Q: The target is a structural protein from Alphaproteobacteria, possibly a single domain of it: MTLGKLPPCVRNNNPGNIRKGRDTWLGEAPRQDGSPFVQFETPEMGCRAMAKVLLAYQRRYGLRTVRGIVSRWAPPSENPTESYVAHVAQSIGRGADEPIDIINDNGLLARLMQAMAKFEGDHDSYFTEAHFARGVYLAHNKGE

The starting binder is a nanobody, numbered sequentially along its chain: EVQLVESGGGLVQAGGSLRLSCVASGITISTRAMAWYRQPPGNERDWVATIYRGSTIYADSVKGRFTVSRDNAKNTLYLQMNSLEPEDTATYYCWDYWNFIWGQGTLVTVSS

Co-folded model of the target and the binder:
Amino acid sequence: MTLGKLPPCVRNNNPGNIRKGRDTWLGEAPRQDGSPFVQFETPEMGCRAMAKVLLAYQRRYGLRTVRGIVSRWAPPSENPTESYVAHVAQSIGRGADEPIDIINDNGLLARLMQAMAKFEGDHDSYFTEAHFARGVYLAHNKGE
Amino acid sequence: EVQLVESGGGLVQAGGSLRLSCVASGITISTRAMAWYRQPPGNERDWVATIYRGSTIYADSVKGRFTVSRDNAKNTLYLQMNSLEPEDTATYYCWDYWNFIWGQGTLVTVSS
Repeated sequence: MTLGKLPPCVRNNNPGNIRKGRDTWLGEAPRQDGSPFVQFETPEMGCRAMAKVLLAYQRRYGLRTVRGIVSRWAPPSENPTESYVAHVAQSIGRGADEPIDIINDNGLLARLMQAMAKFEGDHDSYFTEAHFARGVYLAHNKGE
Repeated sequence: EVQLVESGGGLVQAGGSLRLSCVASGITISTRAMAWYRQPPGNERDWVATIYRGSTIYADSVKGRFTVSRDNAKNTLYLQMNSLEPEDTATYYCWDYWNFIWGQGTLVTVSS
């Protein structure tokens, strides 16, 4: 098997670097190679999964700031969380502690996700704005 | 009131081309995530393409043959369809992801 030069998140169609869990994701690729990260069949399905997790953060835990969202996504015990928070906040043009509403602002959610994917390793933006927009749509509509 | 009106469909021979238009009112398409869908006779709607901000993506079945564009001054979304195949026969719909609004559709029939 020849490894590509693309970042792992791109090779896995997994812009959030979502780790394998007990259950399988809609659009999860059936082939597994021992990686701890999910591989998705298409970029859009990886974007959908990322959107579903982030929407649940607000819906279930009331996280409504870049800091709150990113700190749960990438806890400081395992990540450079403050740098991550600063990157995302600057990228979307919001304060780190500014209230935001990703459930009711799909464009903001798409931009948030793109900023996060860039920090996760998609430095050349292989996941595009259209990928994130379709992922957000699918997250609300079960892949319709 | 928000409306999406598709036009430009018709009968075309395989290998031919058509350009579809979707004129929007009540929204500004430059701010929206817009898509084209198609519904083949007797089947469910299938995603064709999405345009948002500066990027486009396409279903594998149309990649390289179809191009989405828009004219913001006319508030119009376009679908340029080249190298048409009989399996492209469908009613084509314009779609606004952020408001979940369908257009009325325009029929494309591709004959062999």

How does it sit on the target?

A: It lies against a mostly helical patch. In the binder's CDR2 loop, Y52, R53, G54 and S55 gather around target E129, while I57 meets target E44, A130, H131 and R134. Framework residues Y37 and W47 also engage R134. In CDR3, W95, Y97 and F100 surround target Y137, and W98 reaches target N106, G107 and V136. All structures and binding effects here are computed, and would need confirming by experiment.

Q: How would you describe the impact of the binder replacement F100Q?

A: Negative, the prediction says. Glutamine keeps the contact with target Y137 and adds a hydrogen bond to target N141, but that bond apparently cannot make up for losing an aromatic ring beside the tyrosine.

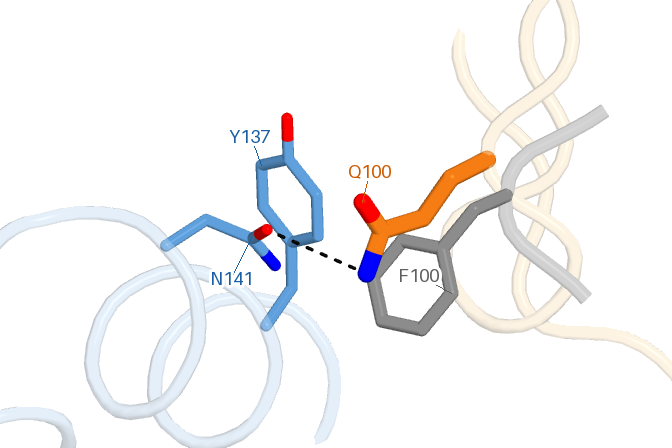
F100Q beside target Y137 and N141, with the old side chain gray, the new one orange and target residues blue. These views use one predicted model apiece and draw its polar contacts as dashes; some don't hold up in repeat predictions, and the text doesn't count them.

Q: Might the R53H, I57V variant be expected to bind differently?

A: Yes, far poorer binding is expected than for the start, still the current lead. R53 forms a salt bridge with target E129, which a mostly neutral histidine would struggle to keep, and valine shortens the well-connected I57. The variant cannot be placed reliably, so either could be responsible.

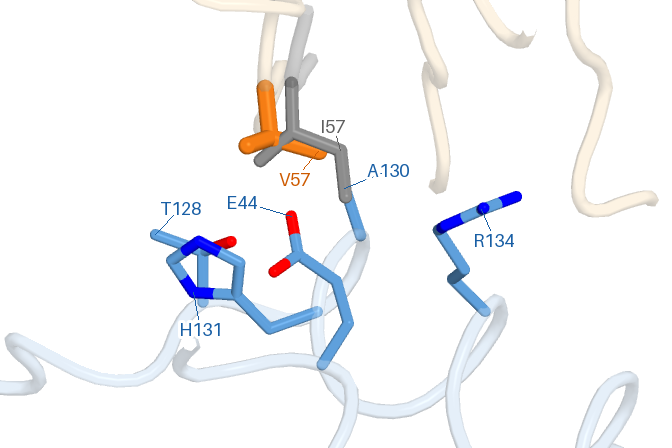
I57V among target E44, A130, H131 and R134.

Q: Is binding impaired or enhanced by Y52I with F100L?

A: Severely impaired, according to the prediction. Y52 rests against target E129 and A133, and F100 against target Y137. The new contacts are uncertain, but branched side chains may cover these surfaces less well than flat rings.

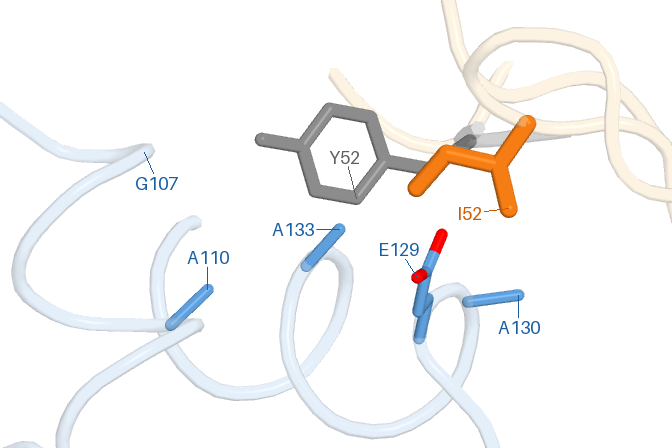
Y52I near target E129, A130 and A133.

Q: Classify the effect of R53T with G54N: is binding increased, decreased or unchanged?

A: Predicted to be greatly decreased, with no dependable bound arrangement. Threonine removes the charge facing target E129. G54 hydrogen-bonds to that same glutamate through its backbone, and replacing a flexible glycine may also distort the turn.

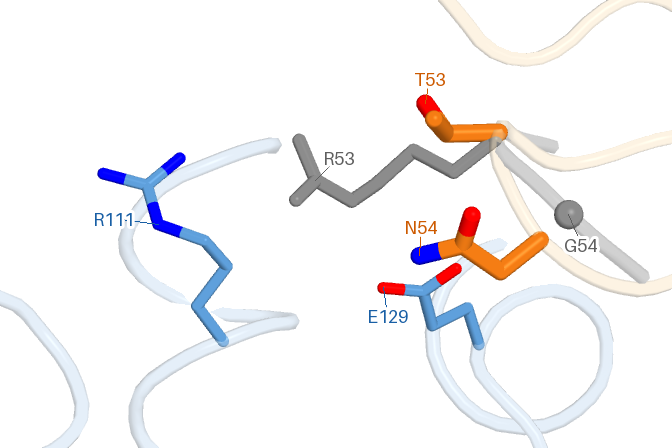
R53T and G54N laid onto the earlier design's pose, near target R111 and E129.

Q: Quick check on S55R with F100L: gain, loss or wash?

A: A large predicted loss. S55 sits against target T128 and hydrogen-bonds to the backbone of target E129 and A130, where arginine is plausibly too long. The new geometry is unresolved, and losing the F100 ring beside target Y137 may contribute.

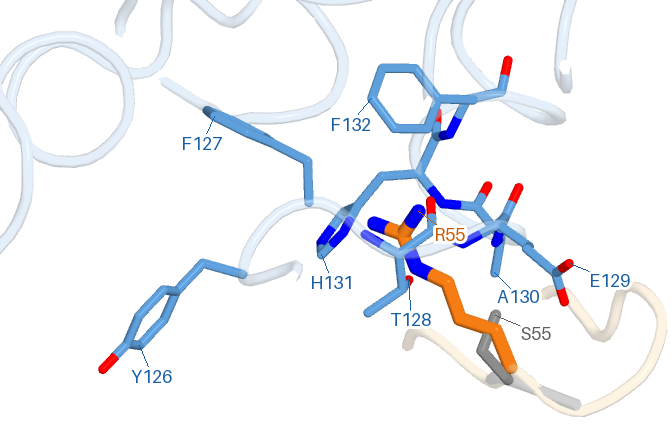
S55R overlaid on the earlier pose, beside target T128, E129 and A130.

Q: What impact does Y52R have by itself?

A: Strongly negative, in the prediction, and the binder finds no clear placement. Arginine might seem a natural partner for target E129, but the tyrosine's fit against E129 and A133 seems to matter more than added charge.

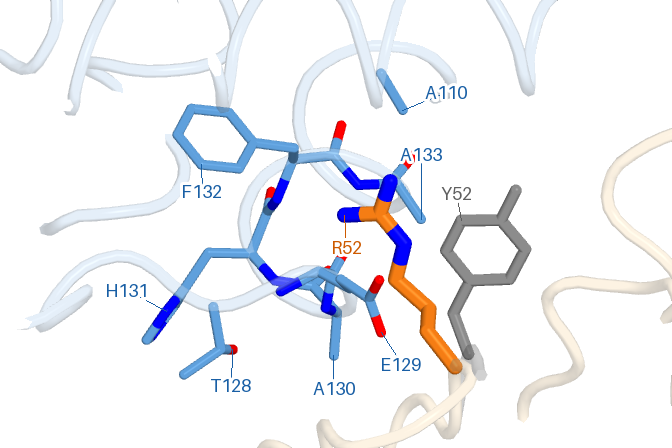
Y52R superimposed on the earlier pose, near target A110, E129 and A133.

Q: Might R53F be expected to change binding?

A: Yes, it is expected to weaken it greatly. Phenylalanine is bulky but cannot form the salt bridge to target E129. Its contacts are undetermined, though the result suggests that a hydrophobic ring is a poor neighbour for this acidic residue.

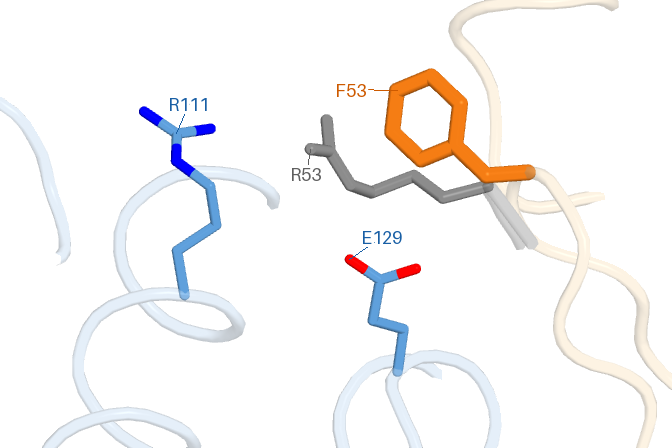
R53F set on the earlier pose, with target R111 and E129.

Q: Does T50Y impair binding or enhance it?

A: It is predicted to impair it badly. T50, in CDR2, only grazes target A130 and R134. No trustworthy pose emerges with tyrosine, perhaps because the gap is too small for a ring.

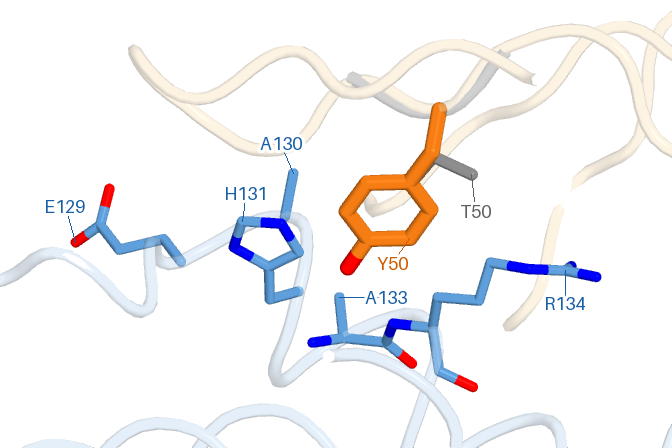
T50Y laid onto the earlier pose, facing target A130, A133 and R134.

Q: How would you classify T50V with I57T?

A: Computed binding is sharply decreased. Valine removes a hydroxyl near target A130 and R134, while threonine makes position 57 smaller and more polar where isoleucine spans several target residues. Lost packing is plausible, but the new contacts are unknown and the trial does not separate the replacements.

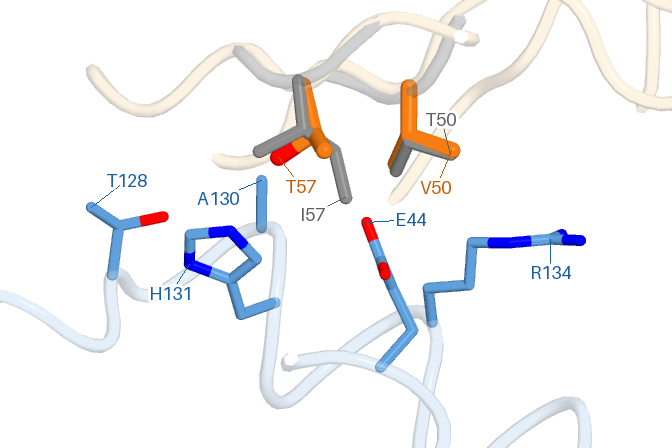
I57T and T50V overlaid on the earlier pose, near target E44, A130, H131 and R134.

Q: R53K with Y97V: gain, loss or wash?

A: A predicted gain, so this becomes the current lead. K53 stays against target E129 and keeps a positive charge, though without the salt bridge. V97 retains target Y137 but gives up the tyrosine's contacts with target A133 and R134, including a hydrogen bond to R134. Binder W98 gains a hydrogen bond to the A133 backbone. A smaller residue at 97 may let CDR3 settle better, but neither replacement can be credited alone.

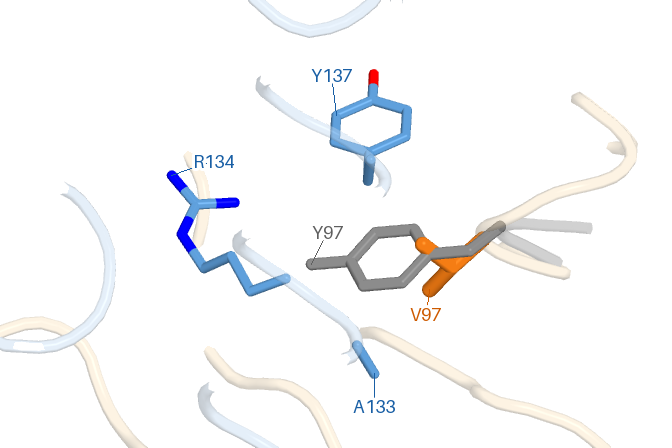
Y97V beside target A133, R134 and Y137.

Q: On that lead, how would you describe the impact of I57S with W95K?

A: Very negative, by the prediction, with no settled pose. I57 lies against target A130, H131 and R134, and W95 against target Y137. Both become polar, which probably sacrifices packing in both loops.

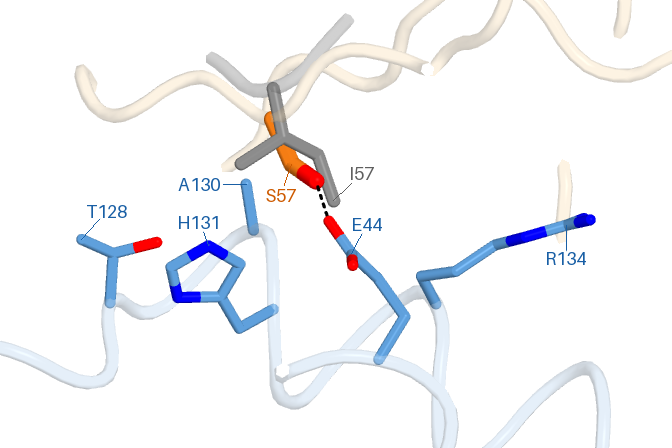
I57S among target E44, A130, H131 and R134.

Q: Might Y52D with V97I be expected to bind differently from the current lead?

A: Yes, much poorer binding is expected. Isoleucine enlarges the side chain touching target Y137, while aspartate removes the ring against target E129 and A133. Repulsion between aspartate and E129 is plausible, although the structure is too uncertain to show it.

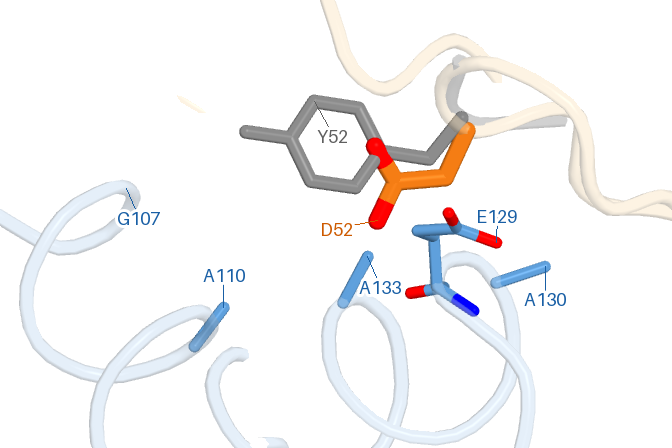
Y52D superimposed on the earlier pose, near target E129, A130 and A133.

Q: Is binding impaired or enhanced by V97I alone?

A: Enhanced, as modelled, and V97I joins the current lead. Isoleucine keeps target Y137 and also reaches target A133, so its extra carbon probably fills a little space. This also points to Y52D as the damaging replacement in the previous trial.

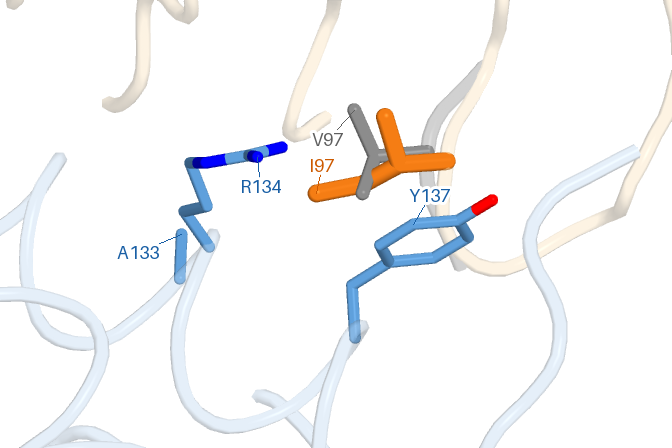
V97I beside target A133, R134 and Y137.

Q: Classify the effect of Y52F with T56P.

A: Predicted binding is greatly decreased, and the placement is unreliable. Phenylalanine keeps the ring that meets target E129 and A133 but drops the hydroxyl. T56 only brushes target A130, yet proline could bend the backbone between binder S55 and I57. Either change might explain it.

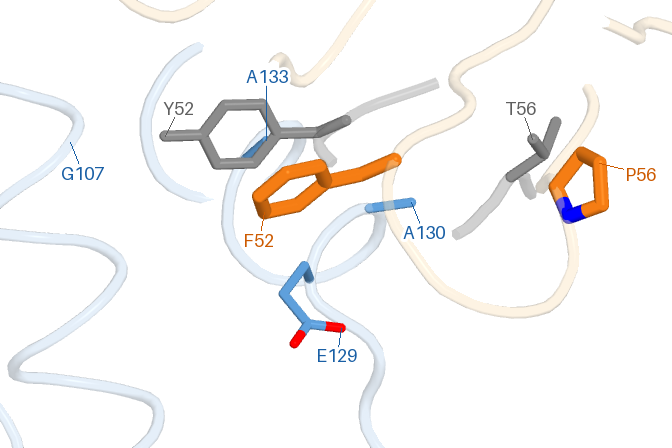
Y52F and T56P near target G107, E129, A130 and A133.

Q: Quick check on S55N with I57L: gain, loss or wash?

A: A heavy computed loss. In the current lead, S55 hydrogen-bonds to target T128, E129 and A130, and I57 fits against target A130, H131 and R134. The variant's contacts cannot be assigned. Both replacements preserve general chemistry, suggesting that exact shape matters at one or both positions.

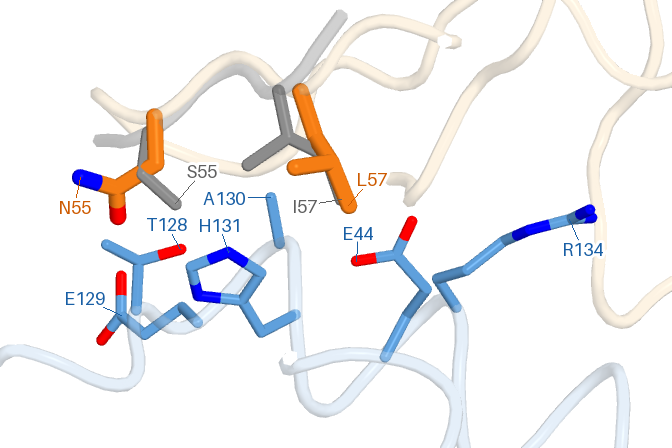
I57L and S55N with target T128, E129, A130, H131 and R134.

Q: How would you describe the impact of R32H with W95L?

A: Positive, the prediction says, and both enter the current lead. W95 by now only skims target Y137 and E144, whereas leucine sits against Y137. Binder Y37 also gains contact with Y137, and binder T50 with target A130. Binder W98 lets go of target V136 and Y137 while its backbone gains a hydrogen bond to target N106. The smaller leucine may allow closer seating. Position 32, in CDR1, has no steady target contact before or after, but an indirect contribution cannot be excluded.

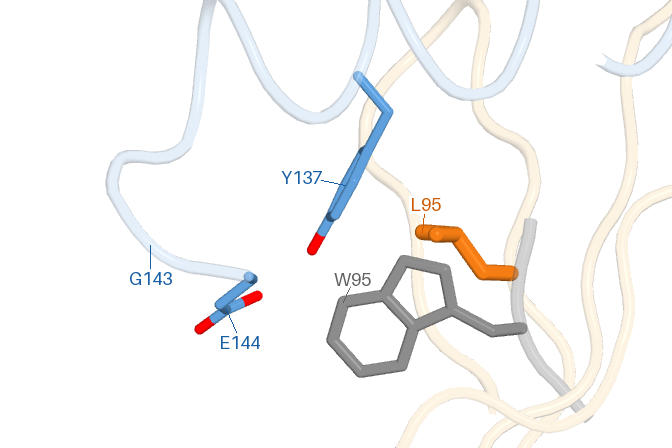
W95L near target Y137, G143 and E144.

Q: Which design is best overall?

A: The one carrying R32H, R53K, W95L and Y97I. It is predicted to bind far better than the start, with a confidently modelled interface.

Its sequence is: EVQLVESGGGLVQAGGSLRLSCVASGITISTHAMAWYRQPPGNERDWVATIYKGSTIYADSVKGRFTVSRDNAKNTLYLQMNSLEPEDTATYYCLDIWNFIWGQGTLVTVSS

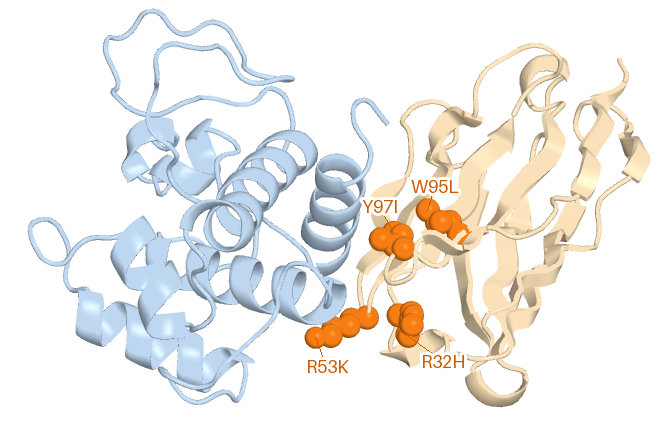
The whole final complex, with the target pale blue, the binder pale orange and side chains that differ from the start as orange spheres.

Q: What does this target want from a binder?

A: The predictions favor a closely fitted CDR2 around target E129 and A130: tyrosine at 52, a long, positively charged side chain at 53, glycine at 54, a small hydrogen-bonding serine at 55 and isoleucine at 57, with a compact residue at 50. The evidence for 54, 55 and 57 comes only from paired replacements. Binder Y37 and W47 hold target R134, though no trial varies them.

Around target Y137, the predictions favor medium-sized hydrophobic side chains, leucine at 95 and isoleucine at 97, alongside an aromatic F100, while binder W98 covers target N106, G107, A110 and A133. They disfavor a charge of either sign at 52, a ring at 50, an uncharged residue at 53, and trading the ring at 100 for a polar side chain, even one that adds a hydrogen bond.